The target is a fimbrial protein from Proteus, a component of the hair-like fibres that bacteria use to cling to surfaces. Its binding site consists largely of beta strands and neighbouring loops, offering backbone hydrogen bonds alongside hydrophobic and charged side chains.

Target sequence: MSKVLLLIIFFSYFVSANSSLDVNFRGILTSTTCQLSSDSLEQEIAINNLRWQYLNEYGRSPIKYFFLNIEKCSDTDLAKTISITWKSNSVIVIDGNNYIATDGNTNILLGITNSDDKLIELNKPMQFSQVEKVGEMQKIKFGVFASKPNERNINIGDFISVVTFTVEYE

The starting design is a 70-residue minibinder: SRLFFPLILRQGPEDMDDVDRAERYAYRIGERIVELAPDDVLVTPVVSRRKDENGKERAVLDVDFRPRPQ

The predicted pose of the binder on its target:
């Protein structure tokens, strides 16, 4: 009986609930040569399994990593500098660090990190590596985490935020 | 030589089976994408409801991106 209960709980844990919200993008604008794809990114990043008690006590969630994949660059793009600008209309600055406010009633703030796990600056271009490959994929690593604002508890509930990014080749 | 891509950051969907709440978020997401779109991109968000293969109602946000005429 106890082993059957454990199996049921384990199986239920792997059956993730599907959101009642579908988002579809059509006619996405791309550059003339390079294309953007992502193995883990299709328009949404779900921050699953938030540990609300841990977040209230320790201030931030673990980082969830994702990649931006740049592919199908031409010969004329080789050695161009890749510049990425992350934008949000809801930036909050705390002690010189950029956070992103969320819609909903949770009071959650979000942070975006670079490949070294350091917070990035929103609304300003960041230079990355150069285009290294013709026709093949080049990955750029980012992360996202949830955080608690100082001196305020967060509330359990839904949250969303929308950010955009622009990739430029110089 | 420029790529523009909106990204939605949200909590995972464990209790997101409330279609009324999902629809409200769909409208907010559409508004944010319009606000953040570059000047040379025409953004047309449309929110609707549809039933999935199991008969459950879902909120749907369709966003069309087109270049603005020069």
């Amino acid at each position: 009986m106890s082993k059957v209960l454990l199996l049921i709980i384990f199986f239920s844990y792997f059956v993730s609930a599907n959101s009642s919200l579908d988002v579809n993008f059509r006619g996405i604008l791309t550059s003339t040569t390079c294309q953007l794809s992502s193995d883990s990114l299709e328009q949404e990043i779900a921050i699953n399994n938030l540990r609300w008690q841990y977040l209230n006590e320790y201030g931030r969630s673990p980082i969830k990593y994702f990649f931006l994949n740049i592919e199908k660059c031409s010969d004329t793009d080789l050695a161009k500098t890749i510049s990425i600008t992350w934008k949000s209309n809801s930036v909050i600055v705390i002690d010189g660090n950029n956070y992103i406010a969320t819609d909903g009633n949770t009071n959650i703030l979000l942070g975006i990190t670079n490949s070294d796990d350091k917070l990035i600056e929103l609304n300003k271009p960041m230079q990355f590596s150069q285009v290294e490959k013709v026709g093949e994929m080049q990955k750029i690593k980012f992360g996202v985490f949830a955080s608690k604002p100082n001196e305020r508890n967060i509330n359990i509930g839904d949250f969303i935020s929308v950010v955009t990014f622009t990739v430029e080749y110089e | 030589s420029r790529l523009f891509f909106p990204l939605i950051l949200r909590q995972g969907p464990e209790d997101m089976d409330d279609v009324d709440r999902a629809e409200r978020y769909a409208y907010r997401i559409g508004e944010r994408i319009v606000e953040l779109a570059p000047d040379d991109v025409l953004v047309t968000p449309v929110v609707s409801r549809r039933k999935d293969e199991n008969g459950k109602e879902r909120a749907v946000l369709d966003v069309d991106f087109r270049p603005r005429p020069q």

The binder's first strand pairs with the target around Q43–I45 and S161–V167, its third strand follows target S20–R26, and its helix lies over target I160 and V162. All structures and binding effects here come from computation, not measurement. Each trial makes a few swaps in the incumbent, the best design so far.

## Trial 1: Positions 3, 8 and 58

What's the verdict on L3N/I8Y/R58W?

Prediction: Unfavourable, with weaker binding.

Binder L3 nestles against target L36 and V167, while I8 makes backbone hydrogen bonds to target Q43 and I45. Polar N3 and bulky Y8 only graze the target, suggesting a loosened first strand. Binder W58 rests on target S19–L21 but forfeits arginine's salt bridge to D22.

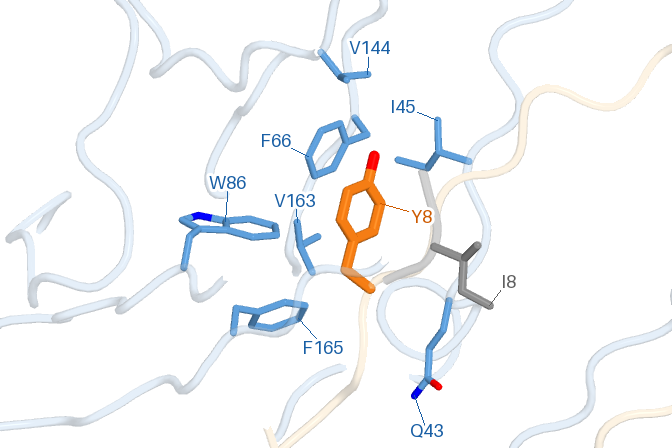
I8Y near target Q43, I45 and V163, with the old binder overlaid on the new pose (old side chain gray, new orange, target blue). Here and below, any dashes link polar atoms that lie close in one sampled model; the text follows the consensus of the predictions, so the two can differ.

## Trial 2: Along the third strand

Suppose the binder carried R58L/V60Y/F65M. What would happen to binding?

Prediction: It would probably weaken.

Binder L58 cannot form the salt bridge to target D22, although Y60 now leans on that aspartate. Binder M65 still meets target F25 but loses I28, perhaps because a flexible chain covers this patch less well than a ring.

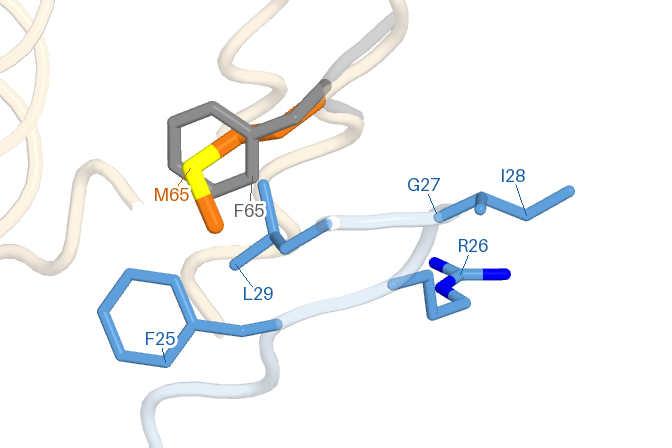
F65M beside target F25–L29.

## Trial 3: Glycine and methionine

Does L3G/R32M favour binding or disfavour it?

Prediction: It strongly disfavours it.

No reliable bound arrangement emerges, so only the old contacts offer clues. Glycine removes the side chain lying against target L36 and V167, and neutral methionine cannot reproduce binder R32's salt bridge to target D103.

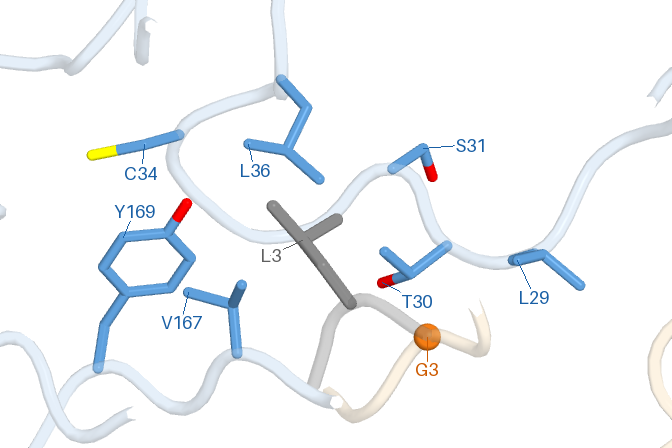
L3G near target T30, L36 and V167.

## Trial 4: A hydroxyl and a charge reversal

Does F4Y/E35R raise binding?

Prediction: It doesn't; it lowers it.

Binder Y4 shifts from target T164 to T166 and bonds to the I28 backbone. Binder R35 trades a hydrogen bond with target N89 for a salt bridge with D103. Meanwhile, binder P6 and I8 lose their packing against target F25 and V23, which may outweigh those gains.

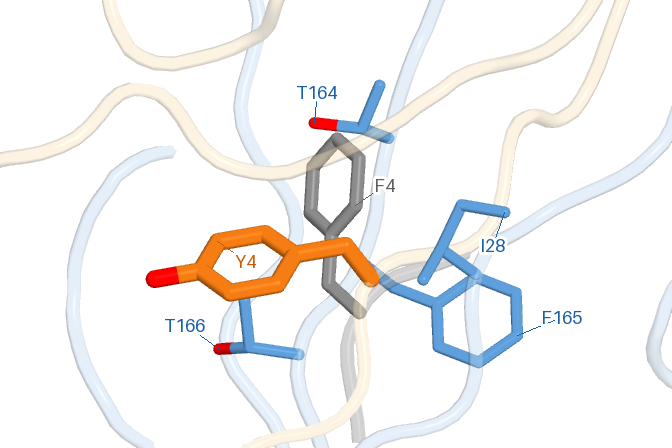
F4Y near target I28, T164 and T166.

## Trial 5: Branched side chains

Is D62T/V63I/P67I likely to reinforce the interaction?

Prediction: No, it is likely left as is.

Binder I63 preserves valine's backbone pairing and contact with target F25. Binder T62 exchanges a hydrogen bond to target N24 for packing, and I67 touches target T30 instead of L29. These look like even trades, and the starting design remains the incumbent.

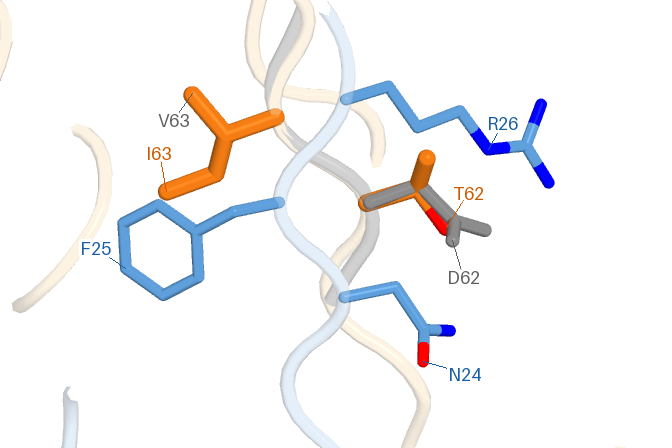
V63I and D62T beside target N24, F25 and R26.

## Trial 6: Smaller first-strand residues

What's the verdict on P6G/I8V?

Prediction: Unfavourable, as binding weakens.

Binder P6 sits against target F25, which glycine hardly reaches. Binder V8 keeps the backbone pairing but contacts target I160 instead of V23. Reduced hydrophobic contact and a floppier strand are plausible costs.

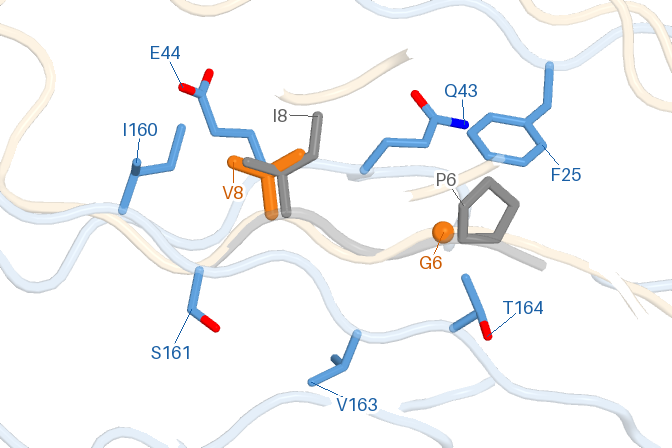
I8V and P6G near target F25, E44 and I160.

## Trial 7: Positions 3 and 10

Suppose L3I/R10G were introduced. How would binding respond?

Prediction: It would likely improve.

Binder I3 keeps leucine's hydrophobic contacts with target L36 and V167 and adds Y169. Binder G10 gives up the salt bridge to target E44 but retains backbone bonds to I45 and I47, while binder L9 gains target I112. Better packing may outweigh the lost charge pair. Both swaps enter the incumbent.

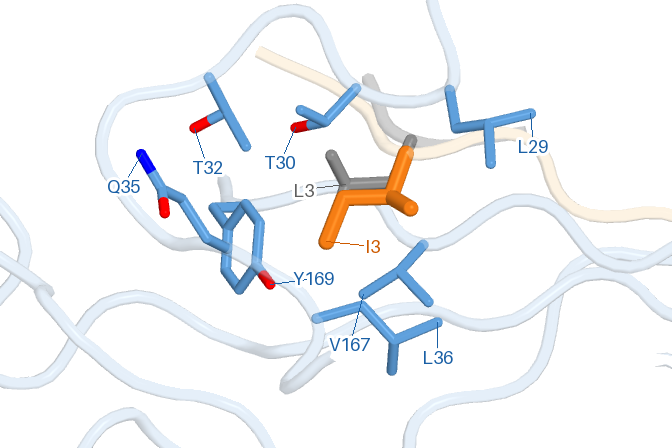
L3I among target Q35, L36, V167 and Y169.

## Trial 8: Glutamate and tryptophan

Does R28E/F65W favour binding or disfavour it?

Prediction: It favours it.

Binder W65 keeps phenylalanine's contacts with target F25 and L29 and spreads its larger ring over R26 and G27. Binder R28 rested on target D103, whereas E28 has no lasting partner. The added coverage is a likely explanation, though the swaps aren't tested separately. Both carry forward.

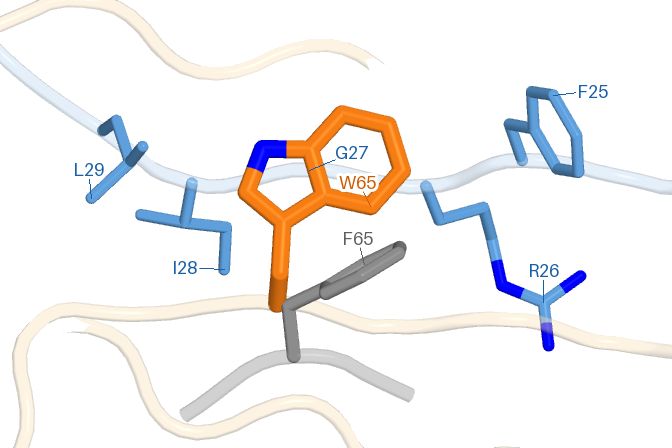
F65W beside target F25, R26, G27 and L29.

## Trial 9: From polar to hydrophobic

Does Q11F/E57V raise binding?

Prediction: No, it lowers it sharply.

Binder F11 retains glutamine's contacts with target F159 and adds L50. Binder V57, replacing an unengaged glutamate, merely brushes target S20. Farther away, binder R2 loses its salt bridge to target E168 and I3 its packing against target V167. The local contacts don't explain so large a drop.

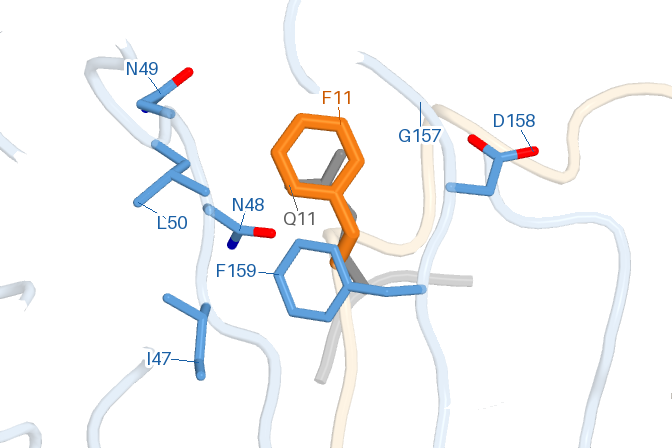
Q11F near target L50 and F159.

## Trial 10: Positions 2 and 59

Is R2Q/A59L likely to reinforce the interaction?

Prediction: No, it probably stays about the same.

Binder Q2 loses arginine's salt bridge to target E168, while L59 keeps alanine's backbone bonds and adds contact with target L21. Loss and gain may cancel, and the incumbent stands.

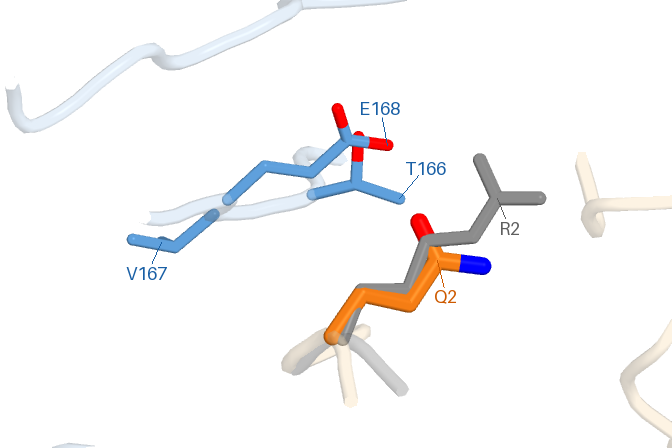
R2Q beside target T166, V167 and E168.

## Trial 11: Glycine, proline and tyrosine

What's the verdict on F4G/F5P/R58Y?

Prediction: Very unfavourable, with much weaker binding.

The variant cannot be placed on the target with confidence. In the incumbent, F4 covers target L29 and T164, and F5 sits among target F25, L36, L41 and F165. Both rings disappear, and proline lacks the backbone NH used in strand pairing. Binder R58's charge, which paired with target D22, goes too.

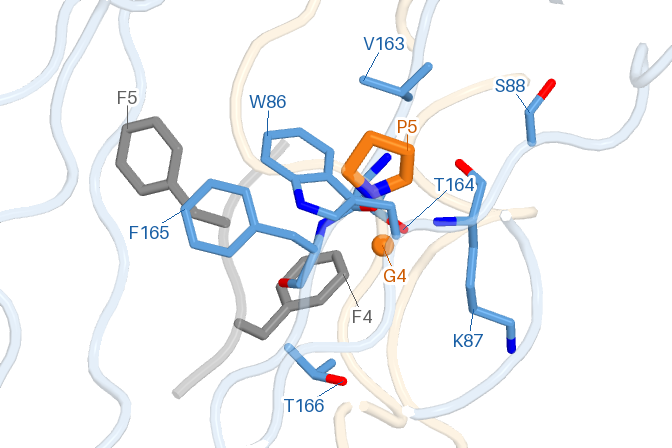
F5P and F4G near target V163–T166, with the variant overlaid on the earlier design's pose.

## Trial 12: Charged side chains

Suppose the binder took on G10R/R32K/D64E. What would happen to binding?

Prediction: It would probably weaken greatly.

Binder R10 recovers its salt bridge to target E44, and K32 and E64 preserve those to target D103 and R26. However, binder L9 loses target I112, Y25 loses target L21, and binder D15 approaches the like-charged target D158. These indirect changes may matter more than the salt bridges.

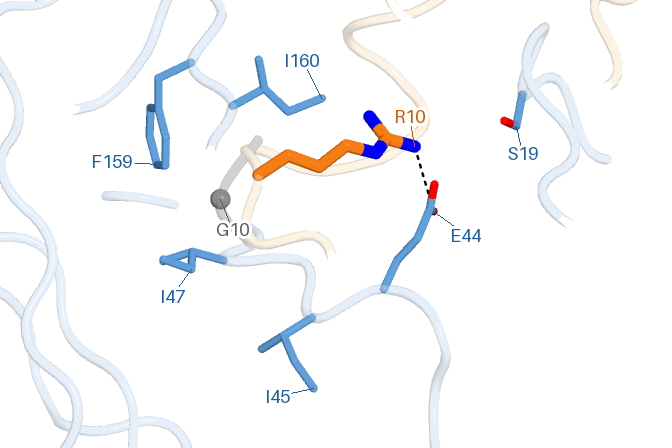
G10R near target E44, I45, I47 and I160.

## Trial 13: Positions 8 and 64

Does I8V/D64Y favour binding or disfavour it?

Prediction: It disfavours it.

The shorter binder V8 again loses contact with target V23. Binder Y64 lies against target R26 but cannot replace aspartate's salt bridge, and binder W65 loses its backbone bond to that arginine. Either swap could be responsible.

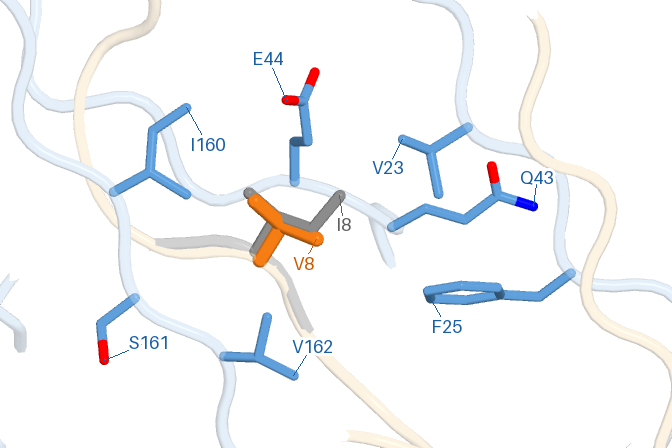
I8V near target V23, Q43 and E44.

## Trial 14: Histidine and leucine

Does V63H/W65L raise binding?

Prediction: It doesn't; binding falls steeply.

Binder H63 keeps valine's contacts but brings a polar ring beside target F25. Binder L65 loses tryptophan's packing across target F25, R26, G27 and L29, plus its backbone bond to I28. Uncovering that patch seems a likely cost.

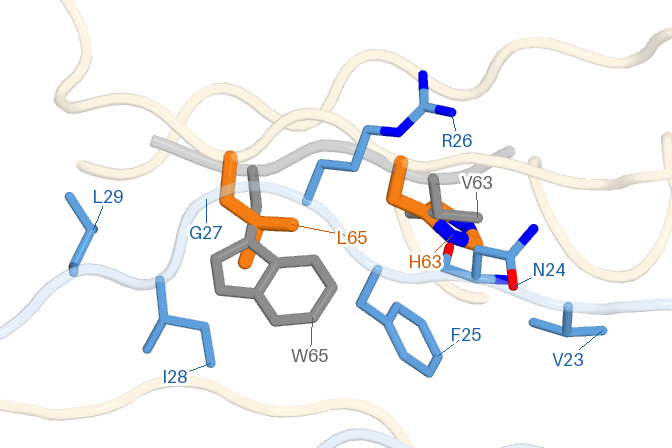
W65L and V63H along target V23–L29.

## Trial 15: Positions 14 and 65

Is E14H/W65R likely to reinforce the interaction?

Prediction: No, it is likely to be badly undermined.

Binder H14 replaces an unengaged glutamate and only skims the target. Binder R65 hydrogen-bonds to the backbone of target R26 and touches L29, but no longer covers F25 or G27. Length and hydrogen bonding appear to be poor substitutes for an aromatic face.

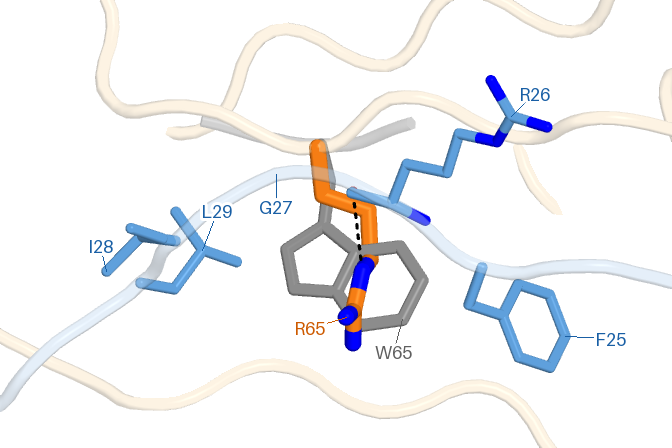
W65R beside target F25, R26 and L29.

## Trial 16: Positions 16, 48 and 64

What's the verdict on M16F/S48T/D64E?

Prediction: Favourable, with improved binding.

Binder M16 contacted target S20 and L21, whereas F16 rests on target S19 and pairs with its backbone. Binder E64 keeps the salt bridge to target R26 and adds packing, plausibly through its extra methylene. Binder T48, like the serine before it, makes no lasting contact. D64E also appeared in the unfavourable trial 12, so credit stays with the combination, which is kept.

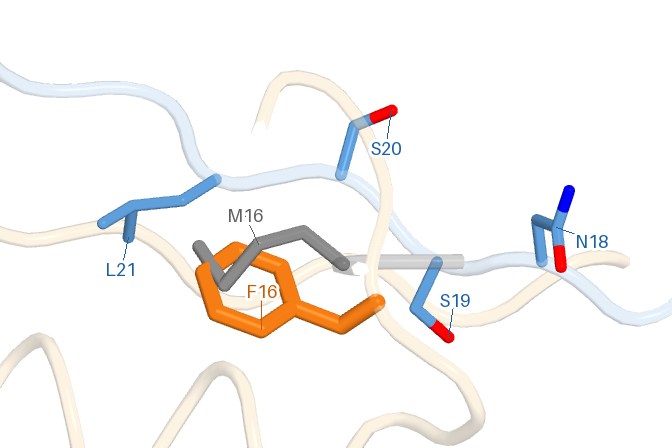
M16F beside target N18–L21.

## The resulting design

The best design carries L3I/R10G/M16F/R28E/S48T/D64E/F65W. It is predicted to bind far better than the start, with a confidently modelled interface.

Final sequence: SRIFFPLILGQGPEDFDDVDRAERYAYEIGERIVELAPDDVLVTPVVTRRKDENGKERAVLDVEWRPRPQ

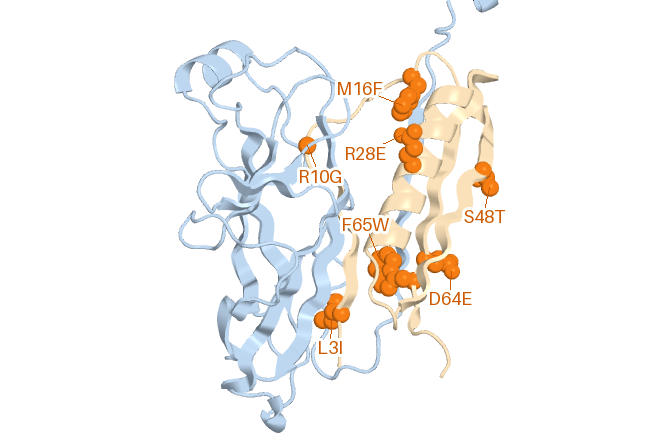
The final complex, with the target pale blue, the binder pale orange and side chains that differ from the start as orange spheres.

## What this target wants

The predictions favour a binder that pairs its first and third strands with the target's backbone and covers the adjacent hydrophobic surfaces. Because the swaps always came in groups, preferences at single positions are inferences.

In the binder's first strand, the favoured side chains are isoleucine or leucine at 3, phenylalanine at 4 and 5, proline at 6 and isoleucine at 8, with L7 and L9 tucked against target I45. Glycine suffices at 10, where the backbone supplies the bonds. In the third strand, position 63 suits valine or isoleucine, and 65 suits a broad aromatic ring, especially tryptophan, over target F25–G27.

Around that core, the favoured designs pair binder R58 with target D22, binder R32 with target D103, and an acid at binder position 64 with target R26. The predictions argue against glycine at binder positions 3, 4 and 6, proline at 5, non-aromatic residues at 65, and gaining a salt bridge at the expense of hydrophobic packing.